Tuning a minibinder against a Longimonas transposase

The target is an IS200/IS605 family transposase from Longimonas sp.

Target sequence: MPYTRLYYHIVTATYRRYPLITARVEPLLYDALRAKTESVSGRLVRIGGIADHVHLVVALPATLSVAQFTQAAKSGSCYRVRQAMGQDAFRWQSGYGAFTVSPRHMDPLLDYVARQKERHATNRLWTRCEAISEP

Starting binder: ERKRLRTFAVSHGGMTVVLTKDDDGFTLEDFLEFLKDMQENLGDPDFDEEIREIIAEVEAAIAAQ

The two are predicted to dock like this:
């Protein structure tokens, strides 16, 4: 098996950026995303986000495109949340952004993803218009 | 047509951006917002430099629409 270290940072948003990833939704959604990553022999390095989007940092096998993975992960996670909480409980926006990540950039990236939750911890408001980023 | 575009790909320093298939999908403007948030909050000058270069390309793509 060839040695590959293919790291991706994937960003995907909720439908219309509505704050659908509530405290009740988040563990179901994140667990489903982790399970999909593992099911395709990937490794979930970090997951984080706020109520209107998710950052995934994953290692994927060279034989799987980011597009194929992301579609499967979004479809499976949406299904899992809806199965547990009802058909109106969750919907992804179509599409995503994705970046390749060099190993030297992994530590600052992982810190950035982790800090998104801490930056919003006292607020727990997680709308796309809240202090995700500050001047 | 630009809006039926299924992929916008930008590659700089190994970074690739993929965009959606429809007008209501994740847009270049959405992506720009996330890139700028990363730039302001990464705290790593070398990584910030790479992000700035991608931001410039995405901004140029938006202007060309």
């Amino acid at each position: 098996m060839p040695y590959t270290r293919l790291y991706y940072h994937i960003v995907t948003a909720t439908y219309r950026r509505y704050p659908l990833i509530t405290a009740r939704v988040e563990p179901l959604l994140y667990d489903a995303l982790r399970a999909k990553t593992e099911s395709v022999s990937g490794r979930l390095v970090r997951i984080g986000g706020i109520a209107d989007h998710v950052h995934l940092v994953v290692a994927l096998p060279a034989t799987l495109s980011v597009a194929q993975f992301t579609q499967a992960a979004k479809s499976g996670s949406c299904y899992r949340v809806r199965q547990a909480m009802g058909q109106d409980a969750f919907r992804w926006q179509s599409g995503y952004g994705a970046f390749t990540v060099s190993p030297r950039h992994m530590d600052p990236l992982l810190d950035y993803v982790a800090r998104q939750k801490e930056r919003h911890a006292t607020n727990r408001l997680w709308t796309r218009c809240e202090a995700i980023s500050e001047p | 047509e630009r809006k039926r575009l299924r992929t916008f790909a930008v590659s700089h320093g190994g970074m690739t951006v993929v965009l959606t298939k429809d007008d209501d999908g994740f847009t270049l403007e959405d992506f720009l917002e996330f890139l700028k948030d990363m730039q302001e909050n990464l705290g790593d000058p070398d990584f910030d430099e790479e992000i700035r270069e991608i931001i410039a390309e995405v901004e140029a793509a938006i202007a060309a629409q």

Every structure here is predicted, and every verdict on binding is computed from those structures rather than measured.

After G25L, D37Q, E40I and D46P, the binder is predicted to bind more loosely. The mutant has no reliable pose on the target. Of the four original residues, Asp37 in the first helix does the most, hydrogen bonding to and resting against target Tyr112. Proline at 46 could also disturb the second helix, but the blame can't be divided.

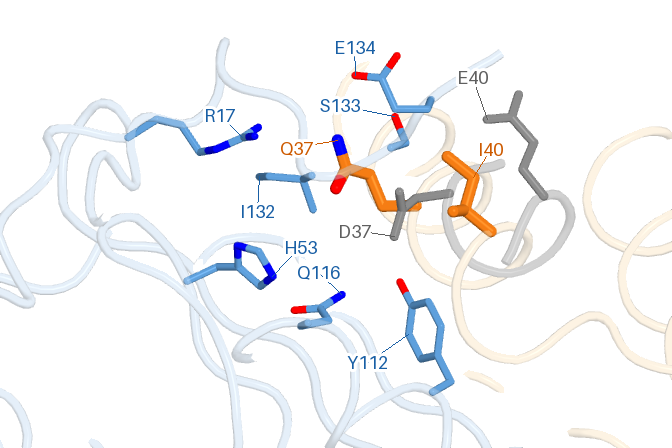
D37Q and E40I laid onto the earlier pose near target Tyr112 and Gln116, with old side chains gray, new ones orange and target residues blue. These views use one predicted model apiece and draw its polar contacts as dashes; the description keeps to bonds found in a majority of the models.

With T20V in place, the modelled binder appears to outbind the starting design. Thr20, on the second strand, grazes target Gly95 and Tyr96, while valine grazes only Tyr96, so added contact is not the explanation. Swapping a hydroxyl for a methyl may suit the aromatic neighbor while keeping the branched shape that strands like. This mutant becomes the working design.

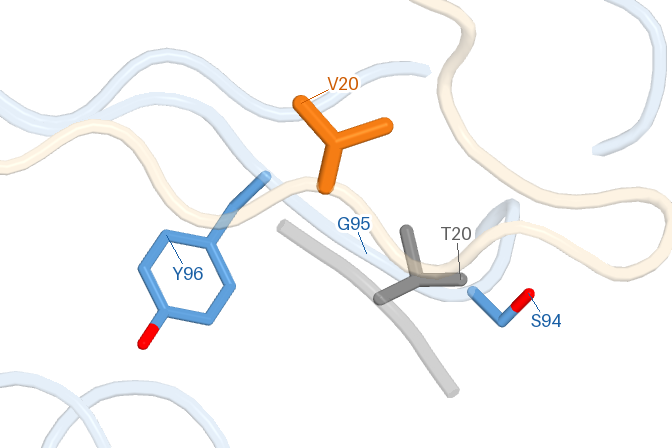
T20V beside target Ser94, Gly95 and Tyr96.

Predicted binding after F34Y and F47Q is worse than that of the working design, and the pose becomes uncertain. Phe34 in the first helix sat against target Val11 and His53, and Phe47 in the second against target His105 and Leu109. Both substitutions add polarity where a nonpolar ring was packing, and either could be the problem.

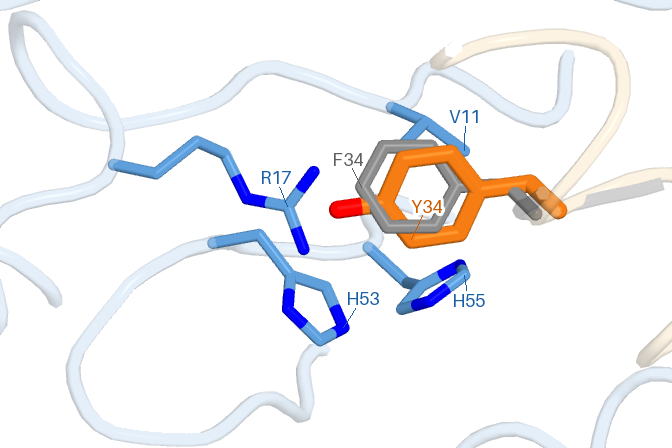
F34Y near target Val11, Arg17, His53 and His55.

For V17D, V20S, E33I and D37E, the model expects binding to fall, and it finds no convincing pose. The binder's two strand valines lightly touched target Tyr96, Ala98 and Phe99, an unlikely place for a charge or a small polar group. Glutamate at 37 also lengthens a side chain that already reached target Tyr112 and Arg119.

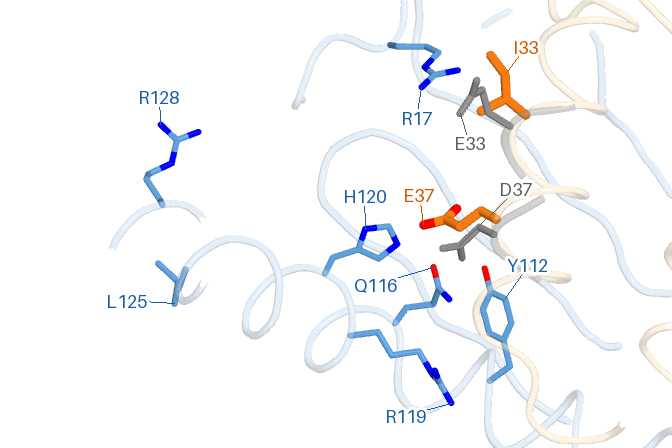
D37E and E33I with target Arg17, Tyr112 and Arg119.

I'd call D46E with F47Y a predicted winner for binding the target. In the second helix, Tyr47 keeps the old ring's contacts with target His105 and Leu109 and adds Pro108. Glu46 only brushes target Arg104 in this structure, where aspartate made a salt bridge. That makes the tyrosine the likelier contributor, and both substitutions carry forward.

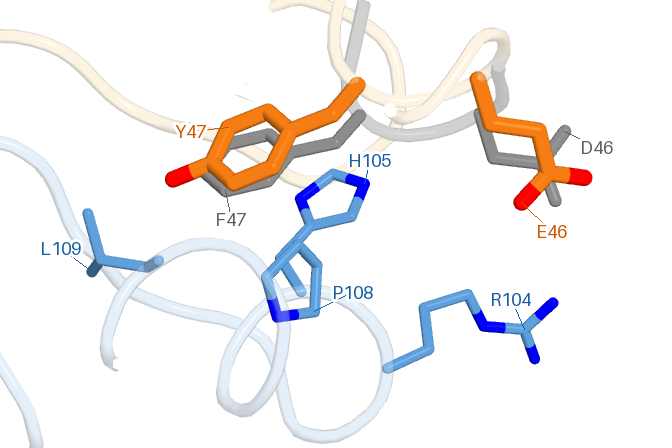
F47Y and D46E beside target Arg104, His105, Pro108 and Leu109.

After F31Y, F34R, L42Y and Y47F, the binder is expected to bind far more loosely, with no dependable pose. All four positions were packing against the target. Phe31 in the first helix lay on target Gly97 and Phe99, and Leu42 in the following loop on target Tyr112. Arginine at 34 looks especially awkward, bringing a charge to target Val11 and a like charge close to target Arg17.

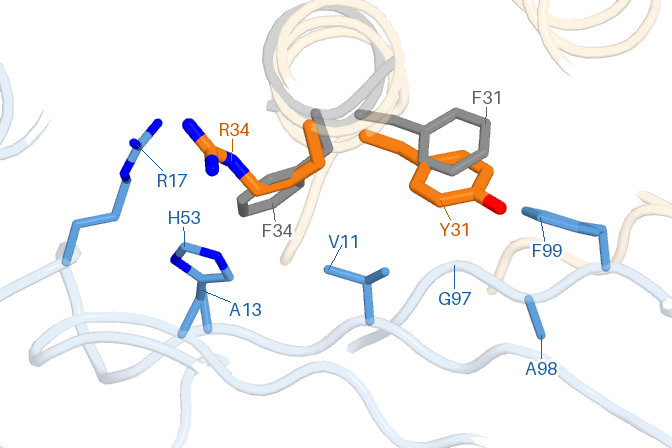
F34R and F31Y among target Val11, Arg17, Gly97 and Phe99.

With F26S and F31Y in place, the binder appears to fall far short of the working design, and the model cannot place it with confidence. Phe26, in a loop, covered target Ala13, Gly95 and Tyr96 while its backbone bonded to target Ser94. Serine is too small to replace that ring, and a hydroxyl at 31 may be hard to bury.

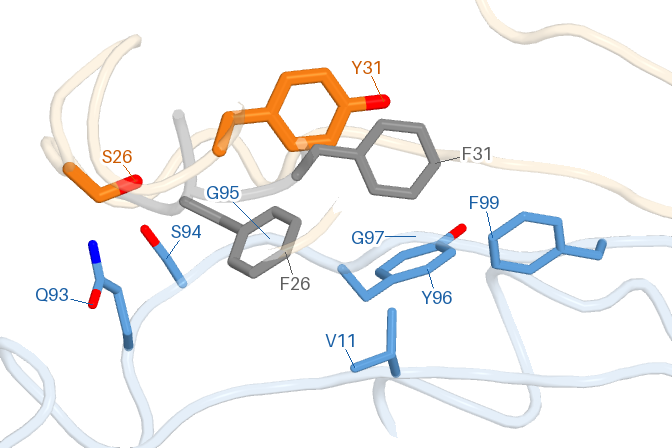
F26S and F31Y laid onto the earlier pose near target Gly95, Tyr96, Gly97 and Phe99.

Modelled binding after G14A, D22E, F31H and M38F is far worse than that of the working design, with no settled pose. Met38 in the first helix fitted among target His9, Phe99 and Tyr112, where a rigid ring may not. Histidine makes position 31 more polar, and glutamate could overshoot Asp22's hydrogen bond to target Ser94. None of these is tested separately.

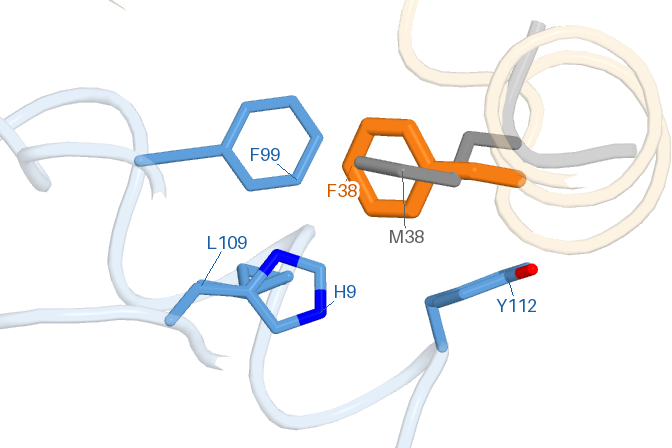
M38F laid onto the earlier pose among target His9, Phe99, Leu109 and Tyr112.

For L5M and V17L, the model expects binding to rise. Position 5 makes no lasting target contact with either residue. On the second strand, Leu17 leans on target Phe99 as valine did, and its extra carbon may fill the space better. Binder Met15 now meets Phe99 too, and binder Phe31 reaches target Val11. Both substitutions join the working design.

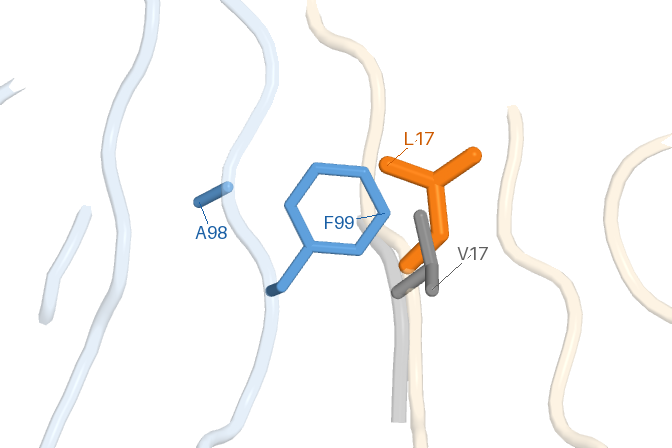
V17L next to target Ala98 and Phe99.

I'd call D22N with N41D a heavy loser for predicted binding. Asn22 keeps the hydrogen bond to target Ser94. Asp41, at the end of the first helix, still touches target Tyr112 and Arg119 and gains salt bridges to Arg115 and Arg119. Yet packing slips elsewhere: binder Phe31 loses target Val11, and binder Tyr47 loses target Leu109. The new charge pairs may come at the cost of the nonpolar fit.

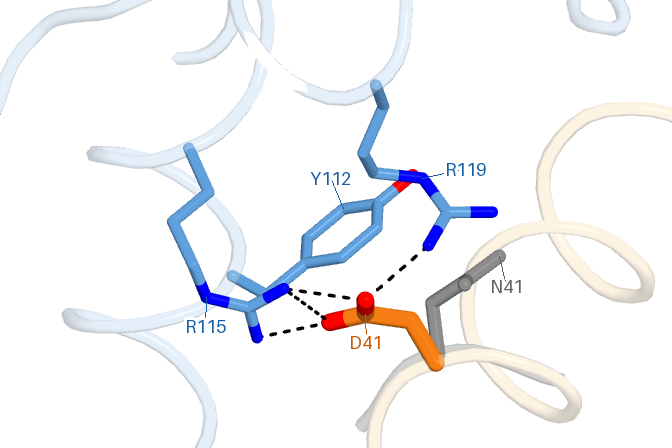
N41D with target Tyr112, Arg115 and Arg119.

After F34I and N41D, the binder is predicted to bind much more weakly. Ile34 keeps target Val11 but gives up the ring's contacts with target Arg17 and His53. Asp41 forms the same two salt bridges, and binder Phe31 again loses Val11. Two large drops now share N41D, which makes it a suspect.

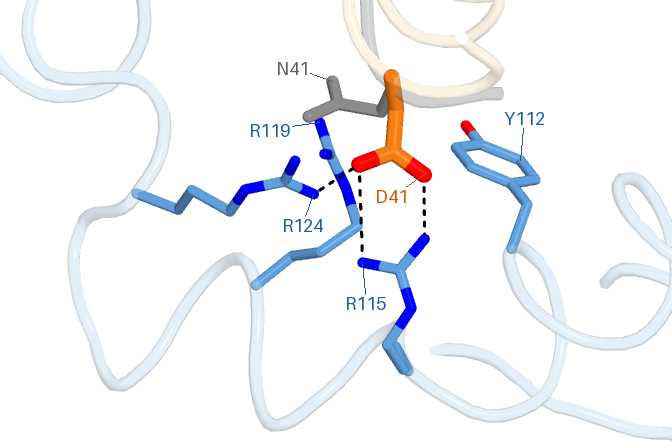
N41D facing target Tyr112, Arg115, Arg119 and Arg124.

With A9E, V10A, M15L and F34I in place, the modelled binder appears to outbind the working design. Positions 9 and 10, on the first strand, have no steady hold on the target. Leu15 takes over methionine's contact with target Phe99, Ile34 again touches only target Val11, and binder Asp30 regains a salt bridge to target Arg17. The contacts don't single out a cause, but isoleucine is evidently tolerated at 34, which points further at N41D in the previous mutant. All four are kept.

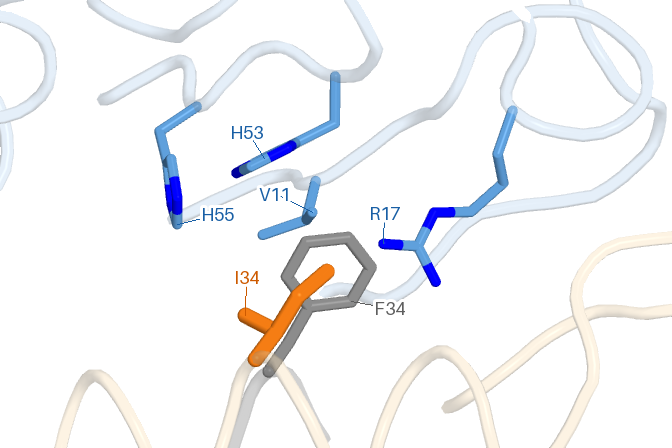
F34I near target Val11, Arg17, His53 and His55.

Computed binding after Y47F alone is worse than that of the working design. Phenylalanine touches the same target residues as tyrosine: His105, Pro108 and Leu109. A backbone hydrogen bond from binder Gly14 to target Thr100 disappears, but the local contacts offer no explanation. Still, this isolates the hydroxyl as useful, perhaps because it suits a partly polar patch.

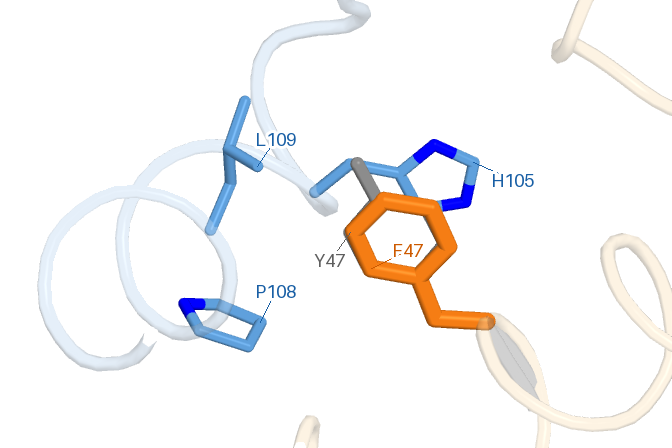
Y47F against target His105, Pro108 and Leu109.

For D37Q and I54F, the model expects binding to fall sharply. Gln37 keeps the hydrogen bond to target Tyr112 and reaches His120 and Arg124, but drops aspartate's salt bridge to Arg119. Phe54, in the second helix, presses on target Phe99, which isoleucine only skimmed. Meanwhile binder Leu15 loses Phe99 and binder Phe31 loses target Val11, so the larger ring may be crowding its neighbors.

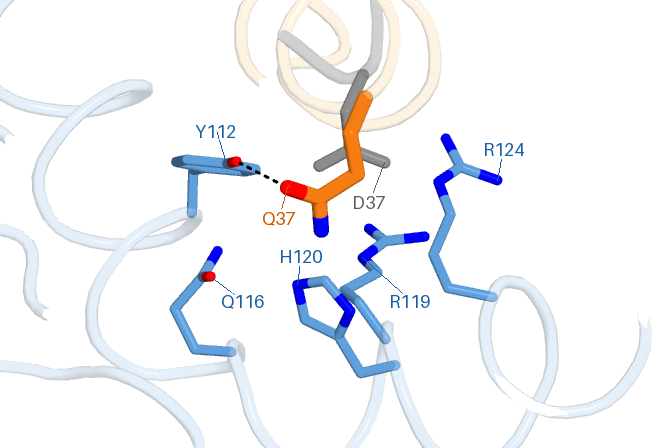
D37Q with target Tyr112, Arg119, His120 and Arg124.

I'd call D30T with Y47F a loser for modelled binding, by a wide margin. Thr30 in the first helix still touches target Arg17 but cannot make aspartate's salt bridge, and Phe47 loses target Pro108. The drop is larger than with Y47F alone, suggesting that the acid at 30 matters.

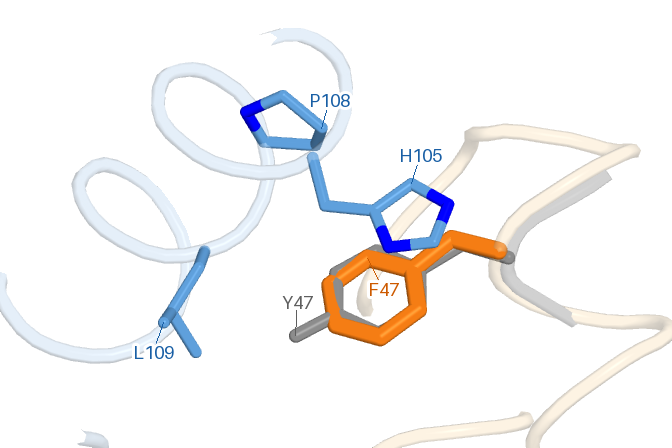
Y47F beside target His105, Pro108 and Leu109.

After L19I and E46Q, the binder is predicted to bind more tightly. Ile19, like leucine, just brushes target Tyr96 and Gly97, though its branched shape may steady the strand. Gln46 stays against target Arg104 without the salt bridge glutamate had been making, and binder Leu15 picks up target His105. That salt bridge looks dispensable, as does Gly14's bond to target Thr100, which vanishes here too. Both substitutions carry forward.

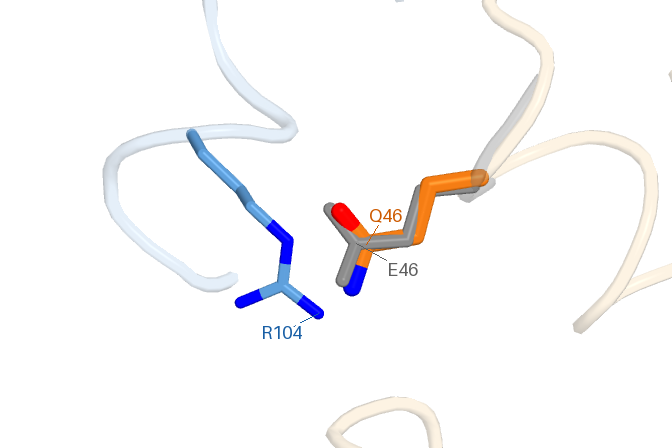
E46Q next to target Arg104.

With D37I and E50R in place, the modelled binder appears to badly underperform the working design, and no trustworthy pose emerges. Isoleucine cannot make Asp37's hydrogen bond to target Tyr112. Glu50, in the second helix, paired with target Arg104 and hydrogen bonded to His105, so arginine there probably turns attraction into repulsion.

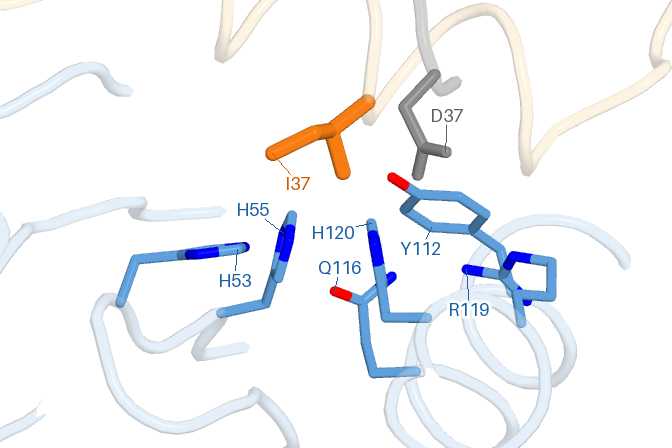
D37I laid onto the earlier pose near target Tyr112, Gln116 and Arg119.

The best design overall is the one completed by L19I and E46Q. It carries L5M, A9E, V10A, M15L, V17L, L19I, T20V, F34I, D46Q and F47Y, has a confidently modelled interface, and is predicted to bind far better than the start.

Final binder: ERKRMRTFEASHGGLTLVIVKDDDGFTLEDFLEILKDMQENLGDPQYDEEIREIIAEVEAAIAAQ

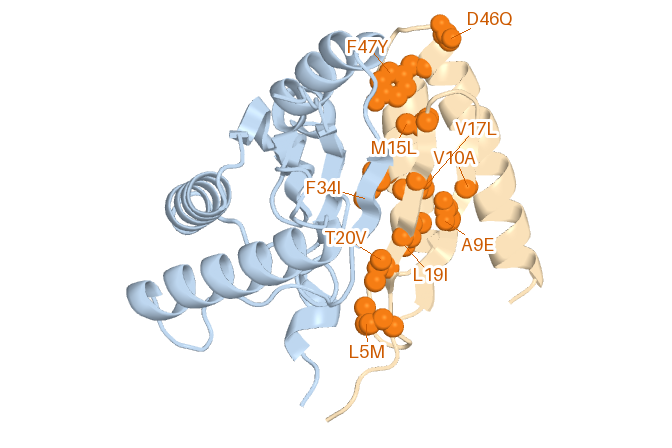
The final complex, with the target pale blue, the binder pale orange and side chains that differ from the start as orange spheres.

The predictions favor a binder that pairs with the target's strand and covers the adjoining surface with nonpolar side chains. Binder Thr16, Val18 and Val20 make backbone hydrogen bonds to target Thr100, Ala98 and Tyr96. Binder Leu15, Leu17, Phe31, Leu35 and Met38 gather around target Phe99, Phe26 covers target Ala13, Gly95 and Tyr96, and a hydrophobic residue at 34 meets target Val11. Single substitutions support valine over threonine at 20 and tyrosine over phenylalanine at 47, against target His105, Pro108 and Leu109.

Around that core, the predictions favor acids at 30 and 33 facing target Arg17, aspartate at 37 for target Tyr112, and glutamate at 50 for target Arg104 and His105. Neutral amides serve at 41 and 46. The things to avoid, mostly inferred from combined substitutions, are polar groups at binder positions 17, 26, 31 and 34, bulky rings at 38 and 54, replacing Asp37, and a positive charge at 50. Nor does every target arginine call for an acid: aspartate at 41 makes new salt bridges, yet both mutants carrying it are predicted to bind far worse.